# Antibody Fv design against a PadR family transcriptional regulator

The target was a PadR family transcriptional regulator from Hydrogenedentes bacterium.

Target sequence: MNDPDTFNIDNWSTQLRKGLVEFCILNMLSQQELYGYDLVKRLTAQPGLAIADGSVYPLLSRMRKVGLVVTRLEESPNGPARKYYALTPEGRRCWAMMNAHWDELARGIESLRGNGTQPGAGP

Starting Fv, numbered sequentially along each chain: VH: QVQLVESGGGVVQPGRSLRLSCAASGFTFSDYSMHWVRQAPGKGLEWVAVIWYIEDRKYYADSVKGRFTISRDNSKNTLYLQMNSLRAEDTAVYYCAREARESRYNYLGFDIWGQGTMVTVSS VL: DIQMTQSPSTLSASVGDRVTITCRASQSIRYLLAWYQQKPGKAPKLLIYKASTLQSGVPLRFSGSGSGTEFTLTISSLQPDDFATYYCQQLVPEYTFGQGTKVEIK

Predicted starting complex, target first:
């Protein structure tokens, strides 16, 4: 007996993760250029994010086309050239703005959850 | 012996043009983003322009956009600033600077500066 | 554009004093902030990058802290060589510098 009013945690989690992949990519690239394969592997290895491999490369391609990232090829003696990704200045602007919005959102959500100092957390 | 040496400064009339050069030595010039920074007499530092190590992408401060062009010749280890339609407010010491980079880590501040070259725009 | 505001504009201190300079960004720059020292007639010198990482060769009395919009440069025990003007810089687009803080020795 499935009640259409029954809460589904998977649906809630899916809605929660919408739009986060671009934000995660920007944060990963914030300090360093990364080899695309390593970027995808590290991103999809985040168990709480449940990001599929197939969703990352098309987004990277779109981010490059709109000018948020650039690529650089580095020759490899043992295989095909490696494609490294780095943030452009516009990508850094988006990264900083998204983090500011995230910090504000997270602070608001935490205030509504009633989180406070645990009695044993110390002085 | 990492070194940057600016040249090409001088006195010019408003509306005229001037080209600055910055000779680099002691490092692999093409691996680094390069910047121009200026300082009006008795004033603070003002960022002017960057040419990125990736695809020679160029970005400018609003105060010079459309009038100044940054470029470089990697075969000569030389950075340039073409300054057109000069104004009195462009009067400053002009520094070239290297943006520090370590392995694939970026955005580490400007670790090497030239001595500066003076540009005076007056009638 | 991201504005960078330093305070104070000028400060006077004695050798041995602990000196604190603040830098405030008009919007978050996370940790992409550098500090520079400039002496009269000289080019700036990088002191700190990524808000808190000390550049090689910089004395340990210098330290940086902060993230987001508020940052601090501290000189734990002021030395005569530290008489200079100090600048913060954001490395998010525009690479904007603060207006500077002149440290004068009493």
């Amino acid at each position: 007996m499935n009640d259409p009013d029954t809460f589904n945690i998977d649906n809630w989690s899916t809605q929660l993760r919408k739009g986060l992949v671009e934000f995660c990519i920007l944060n990963m690239l914030s300090q360093q250029e990364l080899y695309g394969y390593d970027l995808v592997k590290r991103l999809t290895a985040q168990p709480g994010l449940a990001i599929a491999d197939g969703s990352v490369y098309p987004l990277l391609s779109r981010m490059r086309k709109v000018g948020l990232v650039v690529t650089r090829l580095e020759e490899s003696p043992n295989g095909p050239a490696r494609k490294y990704y780095a943030l452009t200045p516009e990508g850094r602007r988006c990264w900083a703005m998204m983090n500011a919005h995230w910090d504000e959102l997270a602070r608001g959500i935490e205030s509504l959850r009633g989180n406070g100092t645990q009695p044993g957390a110390g002085p | 012996q990492v070194q940057l040496v600016e040249s090409g400064g001088g006195v010019v009339q408003p509306g005229r043009s001037l080209r600055l050069s910055c000779a680099a030595s002691g490092f692999t010039f093409s691996d680094y983003s390069m910047h121009w920074v200026r300082q009006a007499p008795g004033k603070g530092l003002e960022w002017v322009a960057v040419i990125w190590y990736i695809e020679d992408r160029k970005y400018y401060a609003d105060s010079v956009k459309g009038r100044f062009t940054i470029s470089r010749d990697n075969s000569k280890n030389t950075l340039y600033l073409q300054m057109n339609s000069l104004r009195a407010e462009d009067t400053a010491v002009y520094y070239c600077a290297r943006e520090a980079r370590e392995s694939r880590y970026n955005y580490l501040g400007f670790d090497i500066w030239g001595q500066g070259t003076m540009v005076t725009v007056s009638s | 554009d991201i504005q960078m505001t330093q305070s104070p504009s000028t400060l006077s201190a004695s050798v041995g004093d602990r000196v604190t300079i603040t830098c405030r960004a008009s919007q978050s720059i996370r940790y992409l902030l550098a500090w520079y020292q400039q002496k009269p007639g000289k080019a700036p010198k990088l002191l700190i990058y990524k808000a808190s990482t000390l550049q090689s060769g910089v004395p340990l009395r210098f330290s940086g802290s902060g993230s987001g919009t508020e940052f601090t440069l501290t000189i734990s025990s002021l030395q005569p060589d530290d008489f200079a003007t100090y600048y913060c810089q954001q490395l998010v687009p525009e690479y904007t510098f603060g207006q500077g803080t002149k440290v004068e020795i009493k």

All structures and binding effects here are computed estimates that only experiments could confirm.

Step 1. Heavy I54P with light Y95F lowered predicted affinity. Heavy Ile54 in CDR-H2 had rested against target Val70 and Arg72, and light Tyr95 in CDR-L3 had hydrogen-bonded to target Arg92. Proline restricts the backbone and phenylalanine lacks the hydroxyl, so either could have hurt, but the complex could not be modelled reliably enough to tell. The starting design remained the baseline.

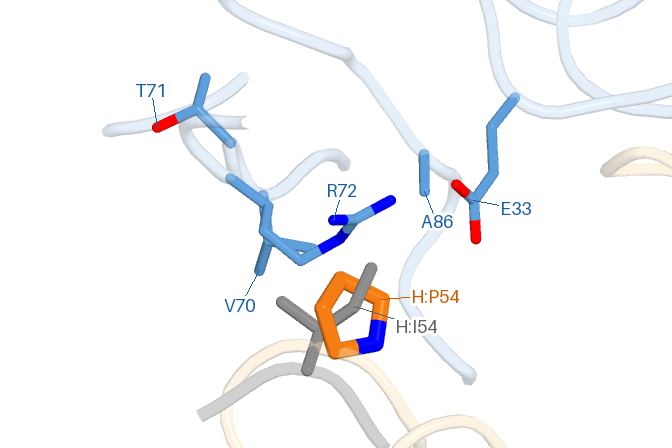
Heavy I54P near target Val70 and Arg72, with the old side chain gray, the new one orange and target residues blue. In every panel, a dashed line is a polar contact in that particular model; the text goes by what most predictions agree on, which may be fewer bonds.

Step 2. Heavy R57I/N106L was favored by the calculation and became the baseline. Heavy Leu106 in CDR-H3 kept the asparagine's main-chain hydrogen bond to target Gln31 and added packing against Gln32, plausibly by covering the nonpolar part of that side chain. Heavy Ile57 only grazed target Val70, where the arginine had packed. Heavy Glu99 also gained a salt bridge to target Arg92. Neither mutation could be credited alone.

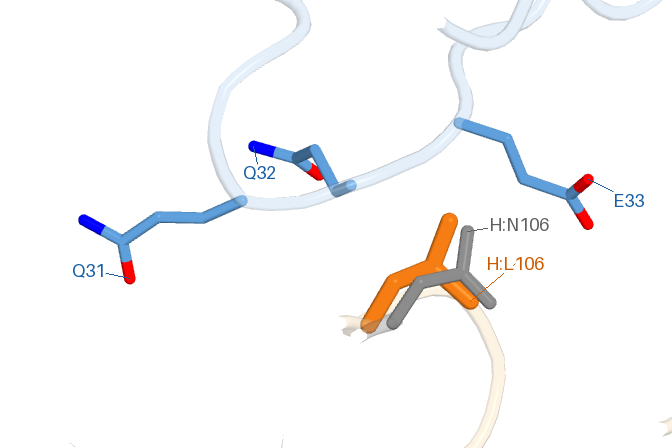
Heavy N106L beside target Gln31, Gln32 and Glu33.

Step 3. Predicted affinity fell with heavy I54V/R104E, and the pair was dropped. Heavy Arg104 had formed salt bridges to target Glu33 and Glu74 and leaned on Tyr84. Glutamate kept the main-chain bond and packing with Glu33 but lost the rest, probably a poor trade beside acidic residues even though it removed a like-charge approach to target Arg72. The shorter heavy Val54 reached target Val70 but no longer Arg72.

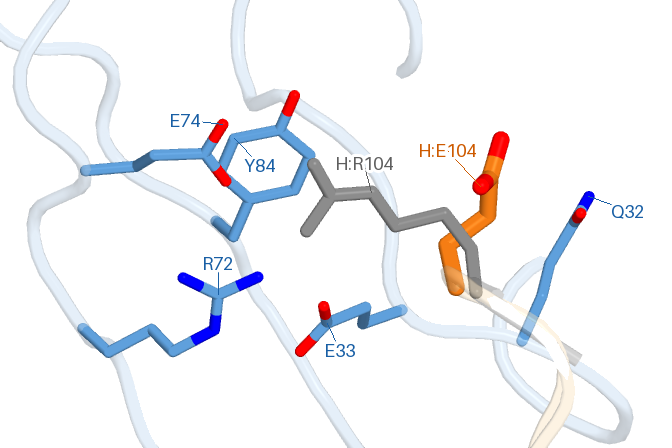
Heavy R104E with target Glu33, Arg72, Glu74 and Tyr84.

Step 4. Heavy E55R with light L32F scored below the baseline. Heavy Arg55 gained packing on target Val70 and a hydrogen bond to the Thr71 backbone. In CDR-L1, light Phe32 stayed on target Trp95 but exchanged Arg92 for Ser30 and Gln31. Its neighbor, light Tyr31, lost contact with those same two residues, suggesting that the larger ring competed for space. The heavy Glu99 salt bridge also disappeared.

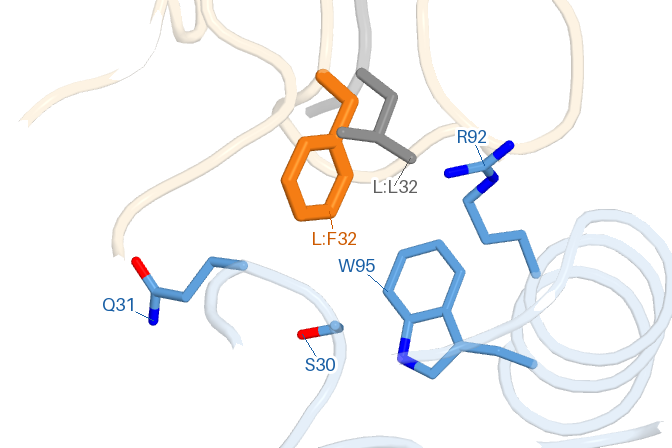
Light L32F among target Ser30, Gln31, Arg92 and Trp95.

Step 5. Heavy Y105Q with light Y31F/P93W raised predicted affinity, and all three mutations were carried forward. Heavy Gln105 hydrogen-bonded to target Gln32, against which the tyrosine had only packed. Light Phe31 gave up a hydrogen bond to target Ser30 but stayed on Gln31 and Trp95. Light Trp93 extended the proline's contact with target Pro89 to Glu90 and Arg93, as might be expected of a broad ring lying across a helix surface. Heavy Tyr107 and the light Val92 backbone gained hydrogen bonds to target Arg92, while heavy Glu99 lost its salt bridge there.

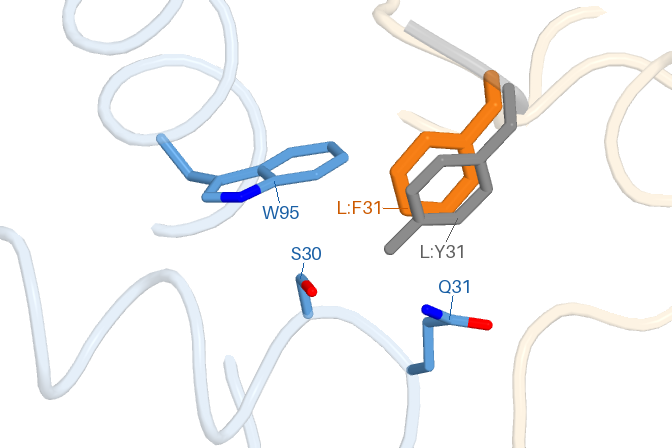
Light Y31F beside target Ser30, Gln31 and Trp95.

Step 6. Heavy Q105V with light R30Y/L32F left predicted affinity about level, so the baseline stood. Heavy Val105 could not hydrogen-bond to target Gln32. Light Tyr30 traded the arginine's salt bridge with target Asp103 for a hydrogen bond to Asn99, and light Phe32 added packing on target Ser30 and Gln31. Gains and losses may have cancelled.

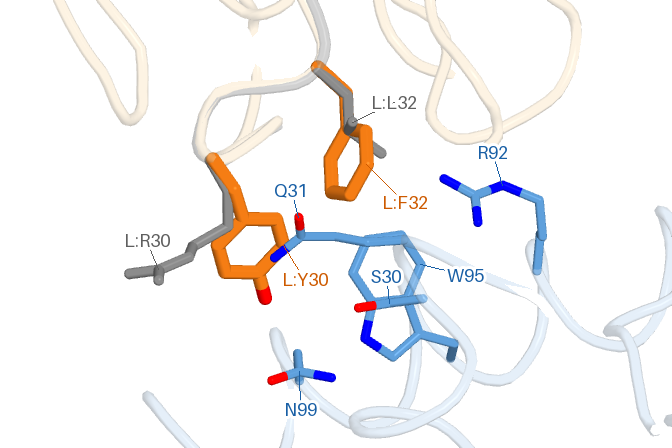
Light R30Y/L32F near target Ser30, Gln31, Trp95 and Asn99, with the old binder laid onto the new pose.

Step 7. The calculation strongly disfavored heavy Y53K/L106R. Heavy Tyr53 had hydrogen-bonded to target Glu33 and packed against it and Arg72, while heavy Leu106 had covered target Gln32 and Glu33. No dependable binding geometry emerged for the variant. Extra positive charge near heavy Arg101, heavy Arg104 and target Arg72 may have been unwelcome, but there were no new contacts by which to judge.

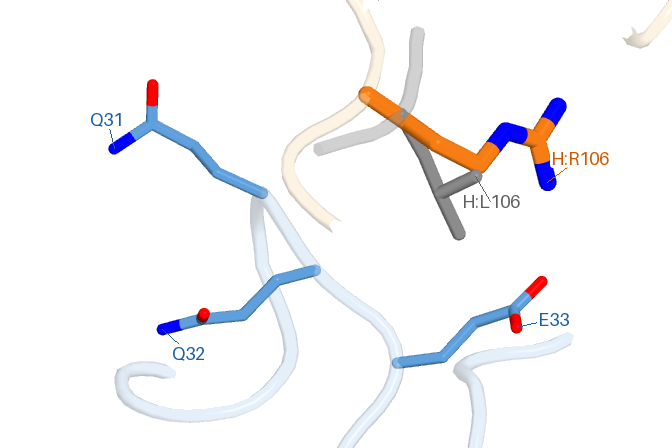
Heavy L106R with target Gln31, Gln32 and Glu33.

Step 8. Heavy L106F with light R30K/L32Q was disfavored by the calculation. Heavy Phe106 reproduced the leucine's contacts. Light Lys30 hydrogen-bonded to target Asn99 but lost Ala96 and the Asp103 salt bridge. Light Gln32 left target Trp95 to bond with Gln31, while light Phe31 also came off that tryptophan and light Lys50 lost its own bond to target Gln31. The new polar contacts apparently did not repay these losses.

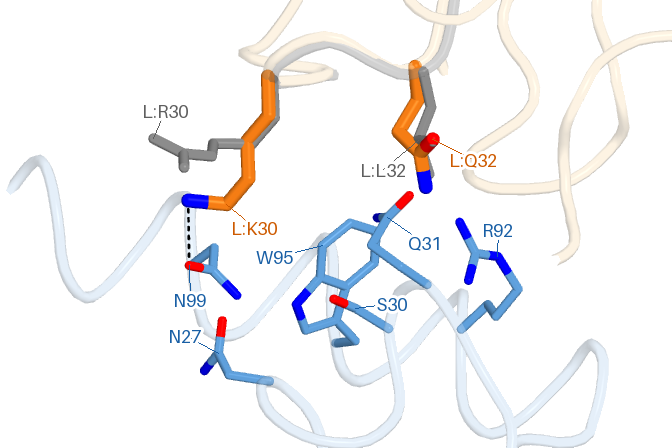
Light R30K/L32Q near target Gln31, Trp95 and Asn99, with the old binder superimposed on the new pose.

Step 9. Predicted affinity fell sharply with heavy I54M/Y107G. Heavy Tyr107 had packed against target Ser30, Gln31 and Arg92 and hydrogen-bonded to Arg92 and the Leu87 backbone. Glycine left only a faint contact with Arg92, and the emptied space was the likelier cause. Heavy Met54 extended its packing to target Thr71 and Ala86, and new salt bridges formed elsewhere, without rescuing the design.

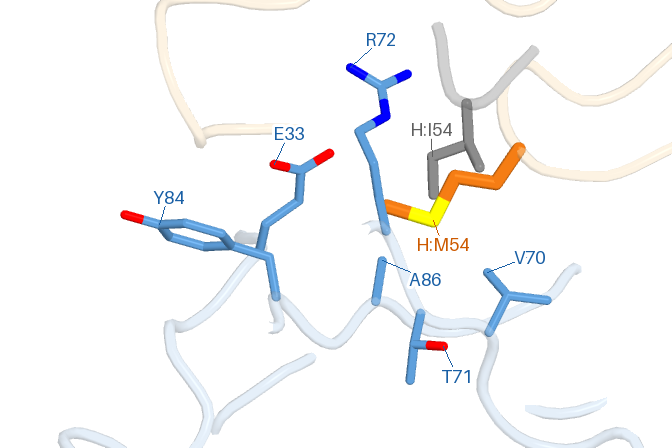
Heavy I54M with target Val70, Thr71, Arg72 and Ala86.

Step 10. Light I29L/V92D scored far below the baseline. Light Val92 had packed against target Arg92 and Arg93, whereas aspartate kept only the backbone hydrogen bond to Arg92 and formed no salt bridge. This suggested that the site suited a group that covers the arginines' nonpolar stems better than an opposite charge. Light Ile29 had been marginal to the interface, and leucine made no lasting contact.

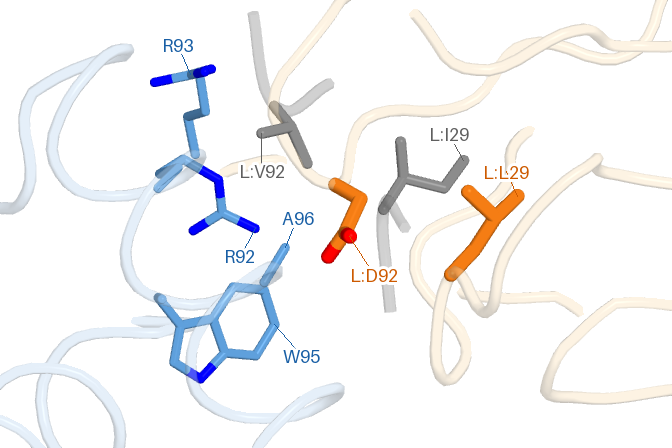
Light I29L/V92D near target Arg92, Arg93, Trp95 and Ala96.

Step 11. Heavy Y107I with light Q27T brought predicted affinity down. Heavy Ile107 still packed against target Arg92 but lost the tyrosine's hydrogen bonds and its reach to Ser30 and Gln31. The drop was smaller than with glycine in step 9, consistent with partial filling of the site, although the accompanying mutations differed. Light Thr27 lost only a glancing contact with target Arg93.

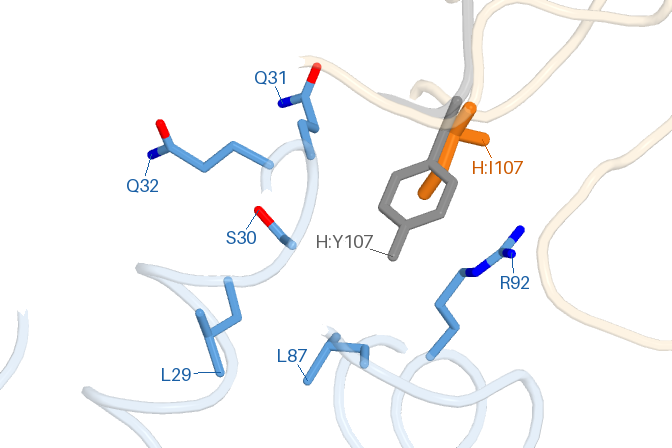
Heavy Y107I among target Ser30, Gln31, Leu87 and Arg92.

Step 12. Heavy I57T/F110L scored above the baseline and replaced it. Heavy Thr57 gave up the packing that isoleucine had by then made with target Val70, and heavy position 110 in CDR-H3 had no persistent target contact as either residue. The contacts did not explain the gain, though an indirect effect on loop shape was possible.

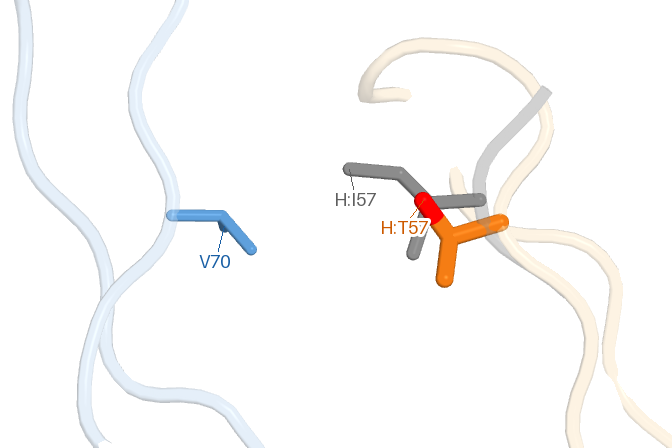
Heavy I57T near target Val70.

Step 13. Heavy R104K/L106F with light R30Y was heavily disfavored by the calculation. Heavy Lys104 kept the salt bridge to target Glu74 but lost the one to Glu33 and the hydrogen bond to Tyr84, perhaps because an amine cannot span as many partners as a guanidinium group. Light Tyr30 lost target Ala96 and Asp103, while heavy Phe106 again matched the leucine's contacts. Hydrogen bonds from heavy Gln105 and Tyr107 to target Gln32 and Arg92 also disappeared.

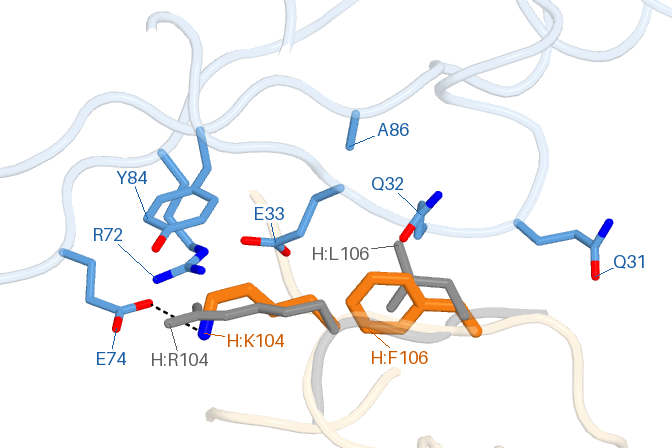
Heavy R104K/L106F with target Gln32, Glu33, Glu74 and Tyr84.

Step 14. With heavy Y59K and light F31Y, predicted affinity fell. Heavy Lys59 still touched target Pro89, though a flexible chain may cover proline less well than an aromatic ring. Light Tyr31 added hydrogen bonds to target Ser30 and Gln31. Elsewhere, heavy Tyr53 lost its packing on target Glu33, and light Val92 its backbone bond to target Arg92.

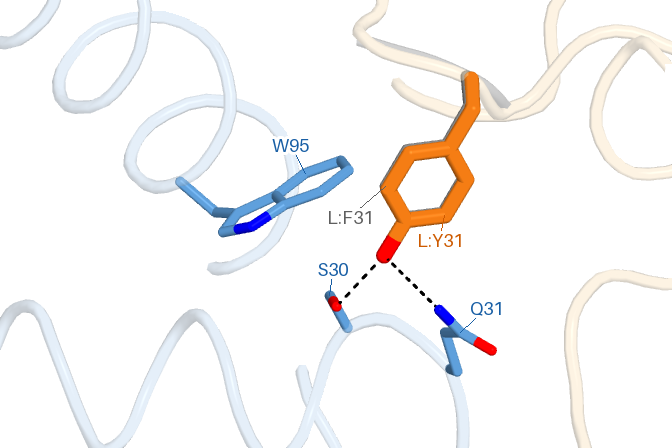
Light F31Y beside target Ser30, Gln31 and Trp95.

Step 15. Heavy L106N with light F31Y, both returns to starting residues, scored far below the baseline. Heavy Asn106 kept the main-chain bond to target Gln31 but stopped packing on Gln32 and Glu33, and the flanking heavy Gln105 and Tyr107 each lost contact with a target glutamine. Light Tyr31 regained its bond to target Ser30. Since step 14 shared that tyrosine and fell less, removing the leucine was the likelier source of the large drop.

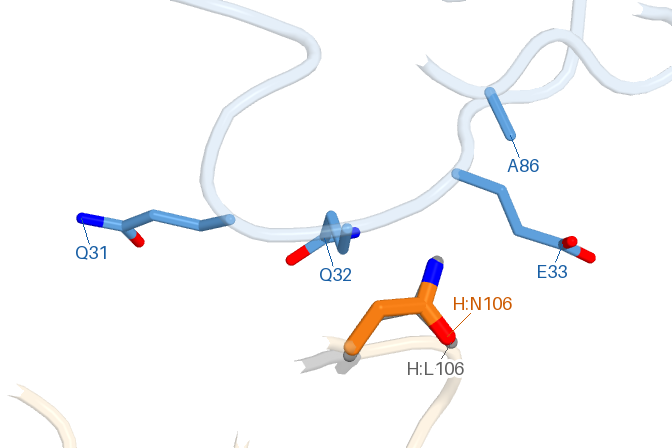
Heavy L106N with target Gln31, Gln32 and Glu33.

Step 16. Heavy L106N with light R30S/W93Y caused a steep fall in predicted affinity. Heavy Asn106 and its neighbors lost the same contacts as in step 15. Light Ser30 retained only target Trp95, giving up Ala96, Asn99 and Asp103, and light Tyr93 no longer reached target Glu90. Each mutation reduced contact, so all three may have contributed.

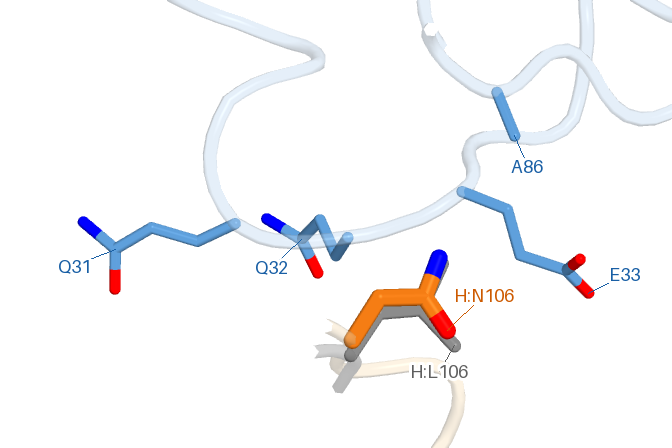
Heavy L106N next to target Gln31, Gln32 and Glu33.

The best design overall came from step 12 and carried heavy R57T/Y105Q/N106L/F110L and light Y31F/P93W. Its predicted affinity was far above that of the starting design, and its modelled interface was moderately confident.

Final Fv: VH: QVQLVESGGGVVQPGRSLRLSCAASGFTFSDYSMHWVRQAPGKGLEWVAVIWYIEDTKYYADSVKGRFTISRDNSKNTLYLQMNSLRAEDTAVYYCAREARESRQLYLGLDIWGQGTMVTVSS VL: DIQMTQSPSTLSASVGDRVTITCRASQSIRFLLAWYQQKPGKAPKLLIYKASTLQSGVPLRFSGSGSGTEFTLTISSLQPDDFATYYCQQLVWEYTFGQGTKVEIK

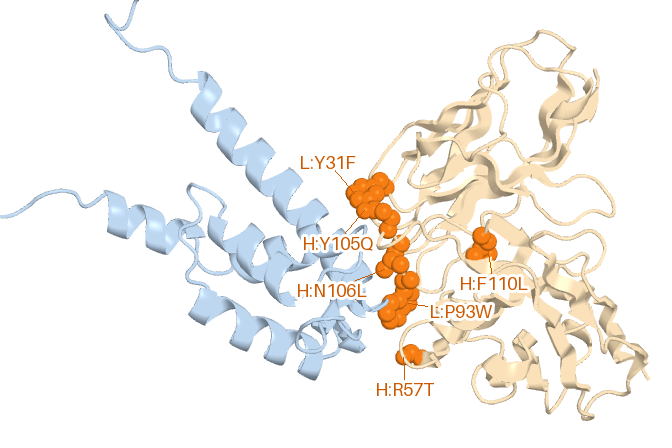
The final complex, with the target pale blue, the binder pale orange and side chains that differ from the start as orange spheres.

Because mutations were always tested together, preferences at single positions remain inferences. In CDR-H3, the predictions favored main-chain bonding to the target's Gln31 to Glu33 loop, supported by arginine at heavy 104 for target Glu33, Glu74 and Tyr84, and leucine at heavy 106 over target Gln32 and Glu33. Heavy 107 suited tyrosine, which both packed and hydrogen-bonded around target Arg92. Glutamine at heavy 105 offered target Gln32 a polar partner, though a variant with valine held level. In CDR-H2, heavy Trp52, Tyr53, Ile54 and Tyr59 supplied aromatic or aliphatic cover for target Val70, Arg72 and Pro89.

Along the target helix, the predictions favored nonpolar side chains at light 31 and 32 against Trp95, valine at light 92 against Arg92 and Arg93, and tryptophan at light 93 over Pro89 to Arg93. Arginine at light 30 reached target Asp103, although tyrosine there appeared in the level variant. The calculation disfavored designs that put charge at heavy 53, 59 or 106 or light 92, replaced heavy Arg104, or shrank heavy Tyr107. Designs that returned heavy 106 to asparagine or restored the hydroxyl at light 31 also scored below the baseline.